The target is a DUF3562 domain-containing protein from Mycobacteriales: MAAKTEEQVFTEIETRLTAKFADLPPARVTTVIDVARRQFADSTIRDFVPLLVERRAEEELARQLADDSAI

The starting design is a 93-residue minibinder: SIRVEVNGVILEVGPVYDENGNPAIRYKVSAKGSDFQYIIDVVDDAKNNRFIIVLTDQDGGEASKIYKDEDEQKRDAAELLQEALKMVRDNLQ

Predicted complex (target, then binder):
């Protein structure tokens, strides 16, 4: 009925990434998403921000997971 | 098409047709030595009297926006391209 708010979209992103990166603490997933969102706070075309943020956060989480697996 | 590389960021620009045969200008932004990329298609959907921007990433994720005003589409495309260039630039490491 009503269009999703940007916040509702990010709640869905957080759920997906938390599940995908279950080996990382959920608080770290939340933090990485928040950092990525801050990088797009000044974007004027909000329609594309969720895709950009999800990809940025996913790349960083993958990097962190790889780092945690090394000595 | 035109290809420009500055400090490891590659921009390729050229005409394409989307899956429905609509003419578009494609802006592909990528990082040298990486799979990281974004594709921005600036589409003229004349059959439906609308203009479309489609953003696609390296994993096939997609977002789009429909416009009735071509000038508004062009302004948003320029802004989105700047954001994509920043994303790719920040991914260089």
């Amino acid at each position: 009925m009503a269009a999703k708010t940007e916040e509702q979209v990010f709640t869905e992103i957080e759920t997906r990434l938390t599940a995908k990166f279950a080996d990382l603490p959920p608080a770290r997933v939340t933090t990485v998403i928040d950092v990525a969102r801050r990088q797009f706070a000044d974007s004027t075309i909000r329609d594309f921000v969720p895709l950009l943020v999800e990809r940025r956060a996913e790349e960083e989480l993958a990097r962190q997971l790889a780092d945690d697996s090394a000595i | 098409s035109i290809r420009v590389e500055v400090n490891g960021v590659i921009l390729e620009v050229g005409p394409v047709y989307d899956e429905n045969g609509n003419p578009a200008i494609r802006y592909k932004v990528s990082a040298k030595g990486s799979d990281f990329q974004y594709i921005i298609d600036v589409v003229d959907d004349a059959k439906n009297n609308r203009f479309i921007i489609v953003l696609t990433d390296q994993d096939g994720g997609e977002a789009s926006k429909i416009y009735k005003d071509e000038d508004e589409q062009k302004r948003d495309a320029a802004e989105l391209l700047q954001e994509a260039l920043k994303m790719v630039r920040d991914n260089l490491q």

The target's site is mostly helical, with a loop from Ser43 to Ile45. Phe40, Ile45, Phe48, Leu51 and Leu52 form a hydrophobic patch, bordered by the charged Asp47, Arg55, Arg56, Glu58 and Glu59. The binder covers it mainly with several strands and a helix.

All structures and binding outcomes here are computed, not measured. Each mutant is compared with the parent, meaning the best design up to that point.

## Isoleucine in place of Asp76

Asp76, on the binder's helix, rests against the target's Ile45. Against the parent, the isoleucine mutant likely ties on binding and is not kept. The new side chain only grazes the target's Thr44, Ile45 and Phe48, so it probably buries little of its hydrophobic surface.

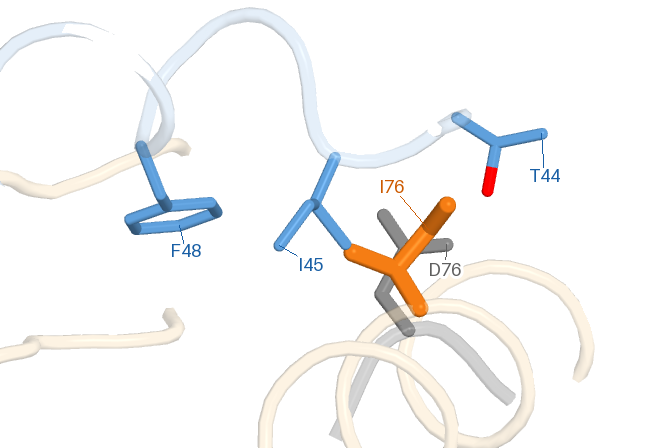
Isoleucine in place of Asp76, with the old side chain gray, the new one orange, and the target's Thr44, Ile45 and Phe48 blue. In every panel, a dashed line is a polar contact in that particular model; the text goes by what most predictions agree on, which may be fewer bonds.

## Valine in place of Ser64

Ser64, on the binder's sixth strand, just brushes the target's Phe48. Of parent and valine mutant, neither is predicted to be the better binder, so serine stays. Valine makes only marginal contact with the target's Asp47 and Phe48, apparently too little to matter.

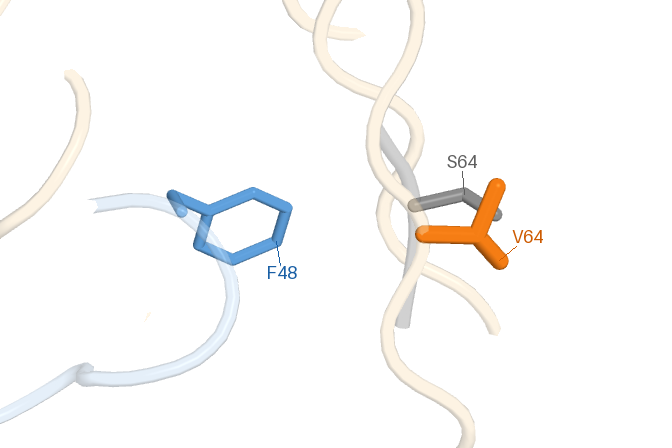
Valine in place of Ser64, with the target's Phe48.

## Valine in place of Asp76

The binder's Asp76, which leans on the target's Ile45, now becomes valine. With this replacement, the modelled binder appears to match the parent, which is retained. Like isoleucine, valine hardly reaches the target's Ile45 and Phe48, suggesting that hydrophobicity alone buys little here.

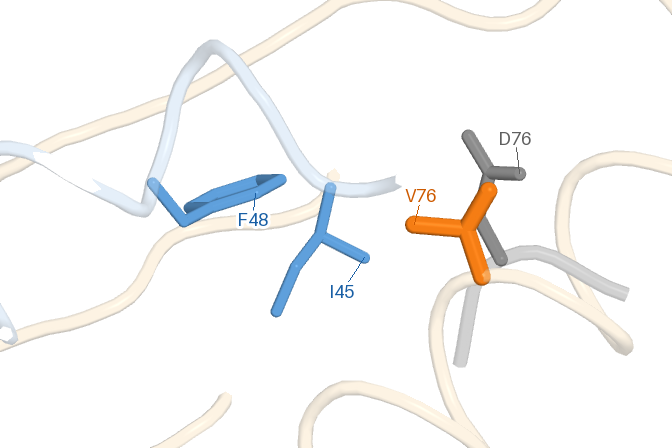
Valine in place of Asp76, with the target's Ile45 and Phe48.

## Proline in place of Asp57

Asp57, on the binder's fifth strand, lies against the target's Arg55 and forms a salt bridge with it. With proline, predicted binding is far down, and the mutant is dropped. No reliable bound structure emerges, so there are no contacts to read. Proline removes both the charge and a backbone NH, which could cost the salt bridge and distort the strand.

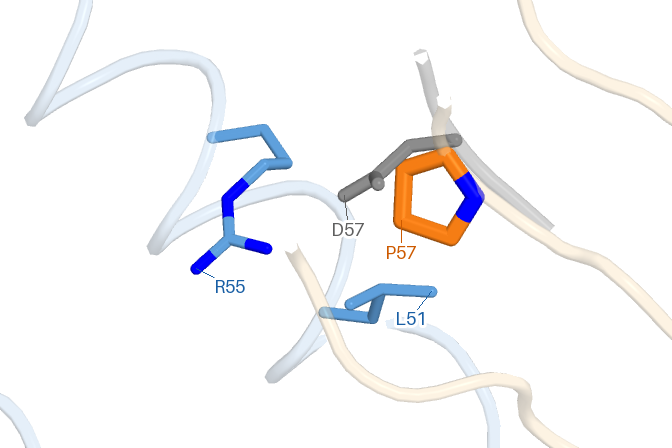
Proline in place of Asp57, overlaid on the parent's pose, with the target's Leu51 and Arg55.

## Leucine in place of Glu83

Glu83, on the binder's helix, touches the target's Ser43 and hydrogen-bonds to it. The prediction flags leucine as a large affinity gain, and this mutant becomes the parent. Leu83 nestles against the target's Phe40, Ile45 and Leu52, and the binder's Leu80 also gains contact with Ile45. Burying this greasy patch likely outweighs both the lost hydrogen bond and a new like-charge approach between the binder's Lys86 and the target's Arg56.

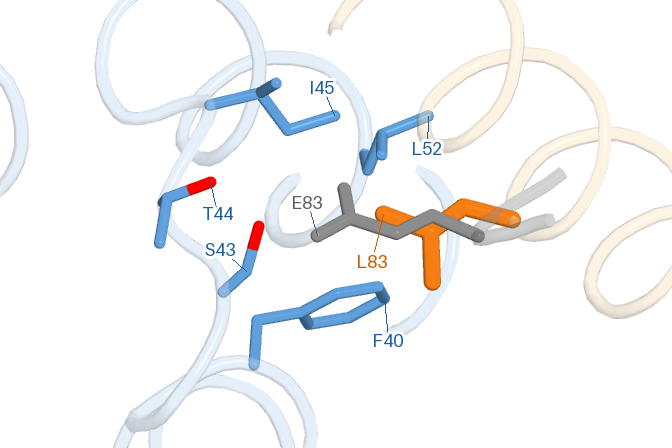
Leucine in place of Glu83, with the target's Phe40, Ser43, Thr44, Ile45 and Leu52.

## Isoleucine in place of Lys65

Lys65, on the binder's sixth strand, lies along the target's Asp47 and Phe48. In the isoleucine mutant, predicted binding is greatly diminished, so lysine stays. Isoleucine keeps both contacts and adds the target's Ile45, but offers no positive charge to Asp47. That may be the cost, although the salt bridge Lys65 makes in the starting design is absent from this parent's model.

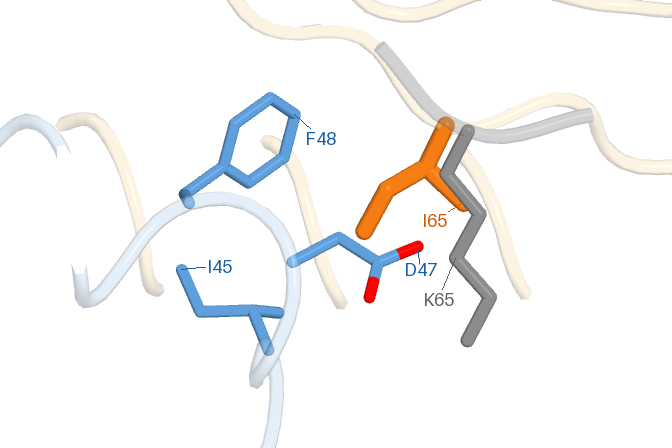
Isoleucine in place of Lys65, with the target's Ile45, Asp47 and Phe48.

## Aspartate in place of Met87

Met87, on the binder's helix, contacts the target's Phe40, Leu52 and Arg56. Against the parent, aspartate likely loses on binding and is not kept. It forms a salt bridge with Arg56 but gives up methionine's packing, and the binder's Asn91 loses a hydrogen bond to the target's Glu59. Aspartate is probably too short to cover this spot, and new contacts from the binder's Phe36 and Tyr38 do not appear to compensate.

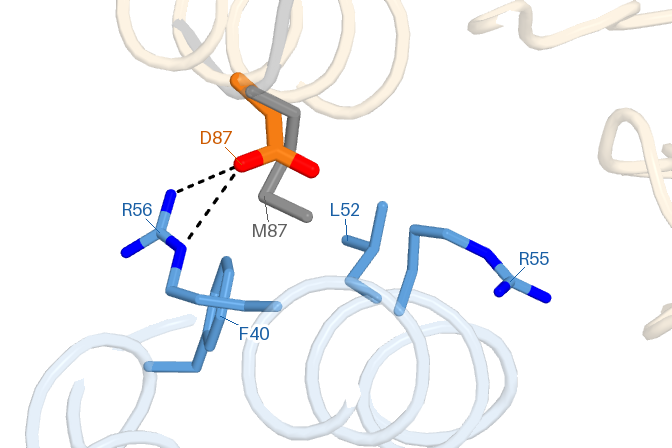
Aspartate in place of Met87, with the target's Phe40, Leu52, Arg55 and Arg56.

## Arginine in place of Lys65

Arginine takes over from the binder's Lys65 beside the target's Asp47 and Phe48. Between mutant and parent, the prediction favors neither, and lysine remains. Arginine holds both contacts and forms a salt bridge with Asp47, suggesting that either long, positive side chain can serve.

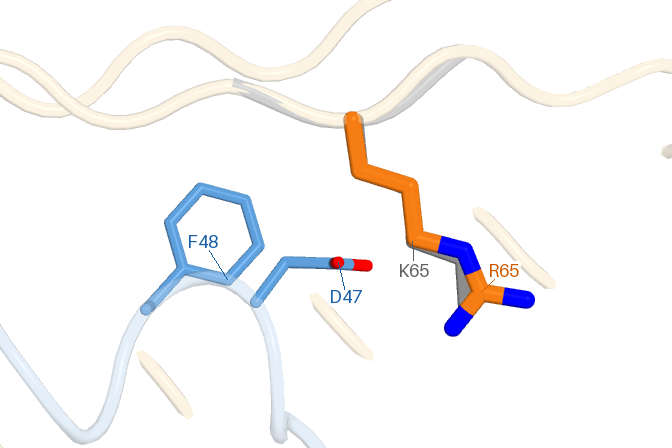
Arginine in place of Lys65, with the target's Asp47 and Phe48.

## Phenylalanine in place of Asp90

Asp90, on the binder's helix, makes a salt bridge with the target's Arg56. With phenylalanine there, the modelled binder appears to underperform the parent badly, so aspartate stays. The ring lies against Arg56 but cannot balance its charge. Several other contacts shift too, but the lost ion pair is the likeliest cause.

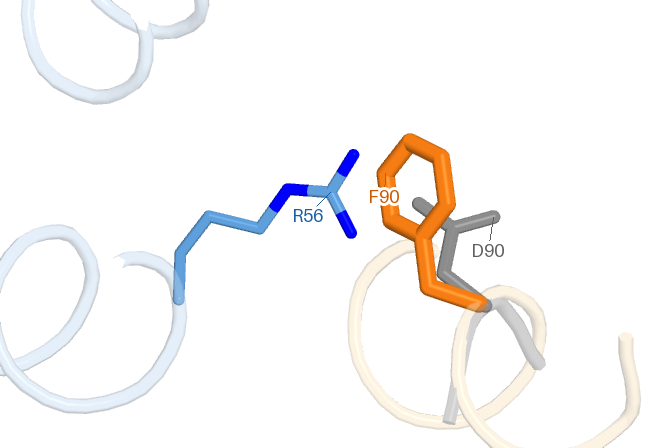
Phenylalanine in place of Asp90, with the target's Arg56.

## Tyrosine in place of Met87

The binder's Met87, set against the target's Phe40, Leu52 and Arg56, now becomes tyrosine. Predicted binding is sharply down, and the parent stands. Tyrosine touches Arg56 and hydrogen-bonds to the target's Glu59, while the binder's Asn91 loses its own bond to that residue. The contacts from position 87 to Phe40 and Leu52 also vanish, suggesting that the rigid ring fits this space poorly.

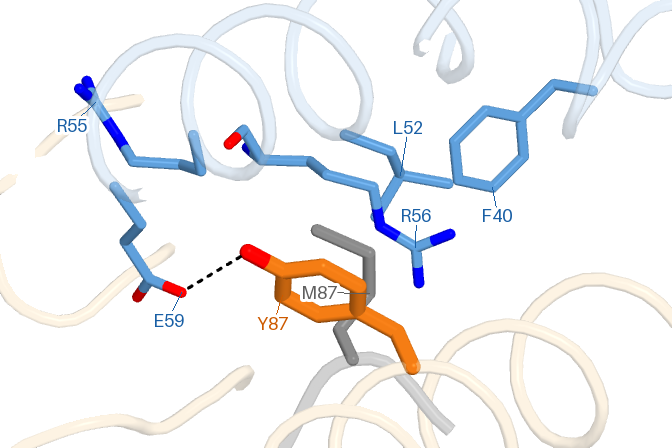
Tyrosine in place of Met87, with the target's Phe40, Leu52, Arg55, Arg56 and Glu59.

## Glutamate in place of Met87

Here glutamate replaces the binder's Met87, again next to the target's Phe40, Leu52 and Arg56. It is flagged as a possible affinity gain and joins Leu83 in the new parent. Glu87 gives up Leu52 but still contacts Phe40, and forms a salt bridge with Arg56. The binder's Asn91 keeps its hydrogen bond, and its Tyr38 gains contact with the target's Arg55. One methylene longer than aspartate, glutamate seems able to pair with the charge while retaining some packing.

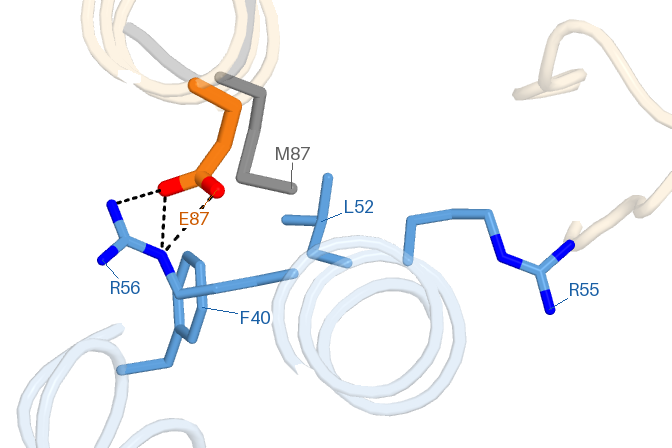
Glutamate in place of Met87, with the target's Phe40, Leu52, Arg55 and Arg56.

## Tryptophan in place of Lys65

In this parent, the binder's Lys65 touches the target's Asp47 and Phe48, with a salt bridge to Asp47. The tryptophan mutant's computed binding is much diminished, and it is set aside. The ring contacts both residues, but the salt bridge goes, as does the contact between the binder's Ala63 and the target's Leu51. Together with isoleucine and arginine, this points to a need for positive charge.

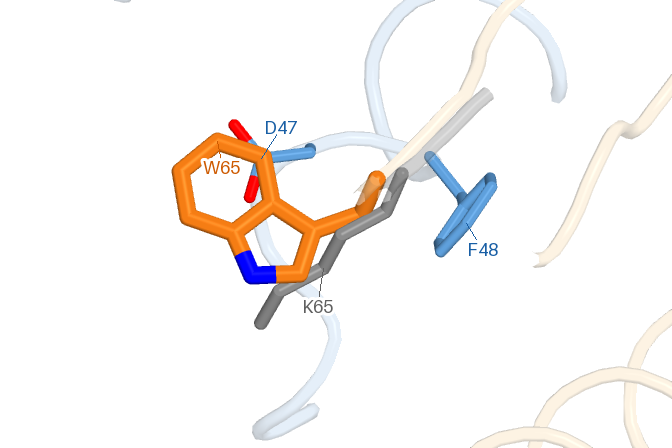
Tryptophan in place of Lys65, with the target's Asp47 and Phe48.

## Tyrosine in place of Asp57

The binder's Asp57, ion-paired with the target's Arg55, becomes tyrosine. Against the parent, this replacement likely loses on binding and is not kept. Tyrosine still rests on Arg55, but that salt bridge disappears, along with the one from the binder's Lys65 to the target's Asp47. Contact alone seems a poor substitute for charge pairing.

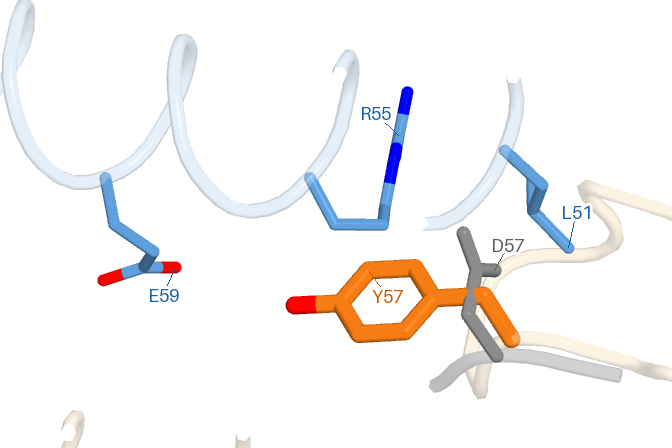
Tyrosine in place of Asp57, with the target's Leu51, Arg55 and Glu59.

## Isoleucine in place of Gly61

Gly61, on the binder's sixth strand, only skims the target's Leu51. Neither parent nor isoleucine mutant is predicted to bind better, so glycine stays. Despite its size, isoleucine also scarcely reaches Leu51. The binder's Tyr38 gains contact with that leucine, and its Asp59 no longer crowds the target's Glu58, without evident benefit.

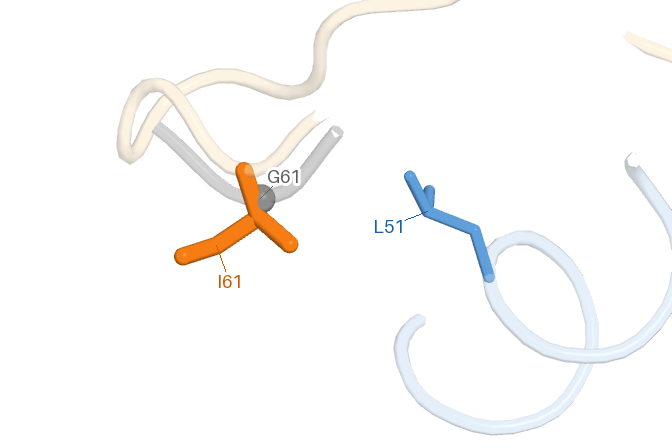
Isoleucine in place of Gly61, with the target's Leu51.

## Alanine in place of Glu62

Glu62, on the same binder strand, has only glancing contact with the target's Leu51. With alanine there, the modelled binder appears to match the parent, which is retained. The contacts are unchanged, so this side chain probably contributes little to the interface.

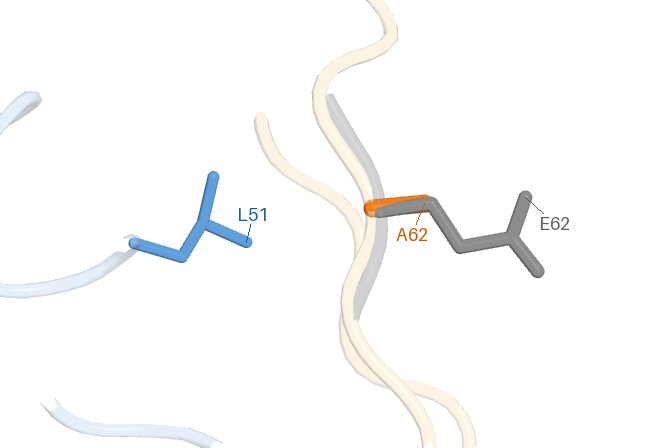
Alanine in place of Glu62, with the target's Leu51.

## Histidine in place of Tyr27

Tyr27, on the binder's third strand, has no consistent contact with the target. With histidine, predicted binding is flat, and tyrosine stays. Histidine also remains clear of the target, which likely explains the tie, though the binder's Glu87 picks up packing against the target's Arg56.

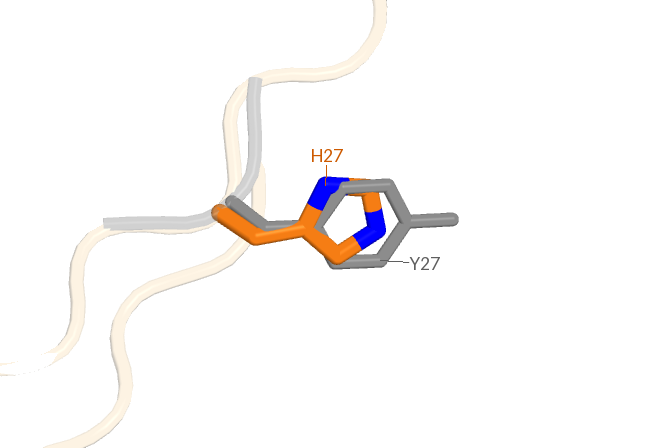
Histidine in place of Tyr27, with no target residue near enough to draw.

## Leucine in place of Glu79

Glu79, on the binder's helix, hydrogen-bonds to the target's Thr44 and rests on its Ile45. The prediction flags leucine as possibly neutral for affinity, and it is not carried forward. Leucine keeps the Ile45 contact and loses the hydrogen bond. Unlike Leu83, it finds no new hydrophobic partners, which may be why the same replacement brings no gain here.

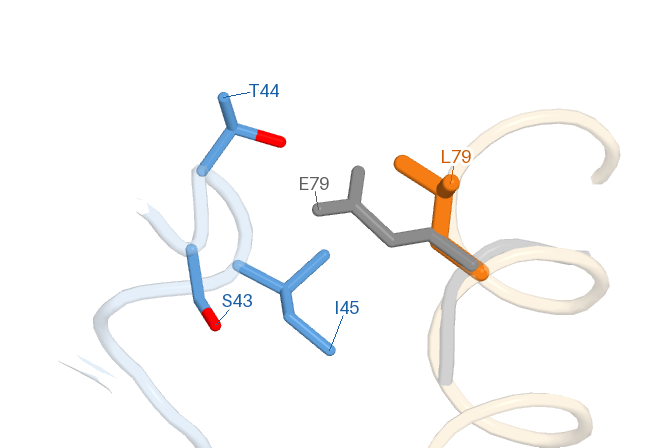
Leucine in place of Glu79, with the target's Ser43, Thr44 and Ile45.

## Glutamate in place of Tyr38

Tyr38, on the binder's fourth strand, sits against the target's Leu52 and Arg55. In the glutamate mutant, predicted binding is greatly diminished, so tyrosine stays. Glutamate hardly reaches either residue and forms no salt bridge, while the binder's Glu87 shifts its packing from the target's Phe40 to Arg56. Removing the ring probably leaves a gap and puts a charge beside the hydrophobic patch.

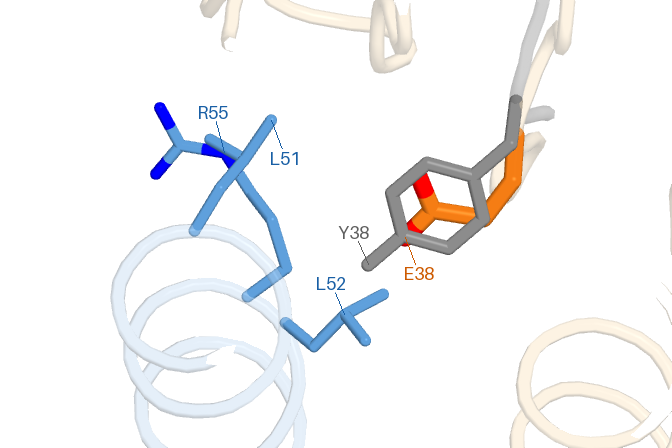
Glutamate in place of Tyr38, with the target's Leu51, Leu52 and Arg55.

## What the predictions favor

The best design carries leucine in place of Glu83 and glutamate in place of Met87, and is predicted to bind far better than the start: SIRVEVNGVILEVGPVYDENGNPAIRYKVSAKGSDFQYIIDVVDDAKNNRFIIVLTDQDGGEASKIYKDEDEQKRDAAELLQLALKEVRDNLQ

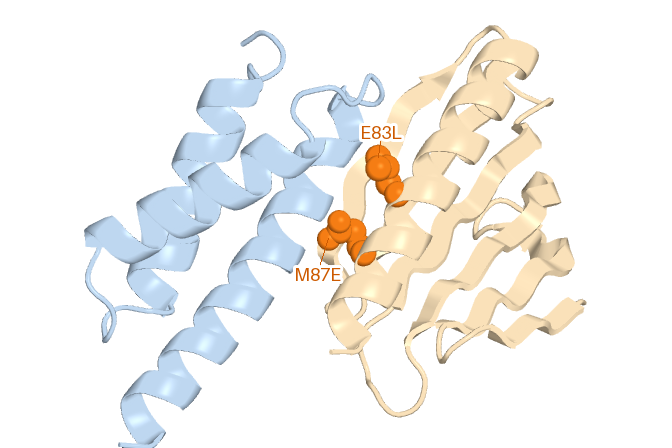
The final complex, with the target pale blue, the binder pale orange, and the replaced side chains Leu83 and Glu87 as orange spheres.

The predictions favor a binder that covers the target's hydrophobic patch, with leucine at binder position 83 and the tyrosine ring at 38. The binder's Ile53, Leu55, Ala63 and Leu80 complete that cover around the target's Phe48, though none of them was varied.

Around the patch, they favor complementary charges: aspartate at binder position 57 for the target's Arg55, glutamate at 87 and aspartate at 90 for its Arg56, and lysine or arginine at 65 for its Asp47. Reach appears to matter too, since at 87 glutamate ranks above methionine and aspartate below it.

The replacements tried at binder positions 27, 61, 62, 64, 76 and 79 make little predicted difference. The ones to avoid are hydrophobic or aromatic side chains in place of the charge partners, proline in the strand at 57, and glutamate in place of Tyr38.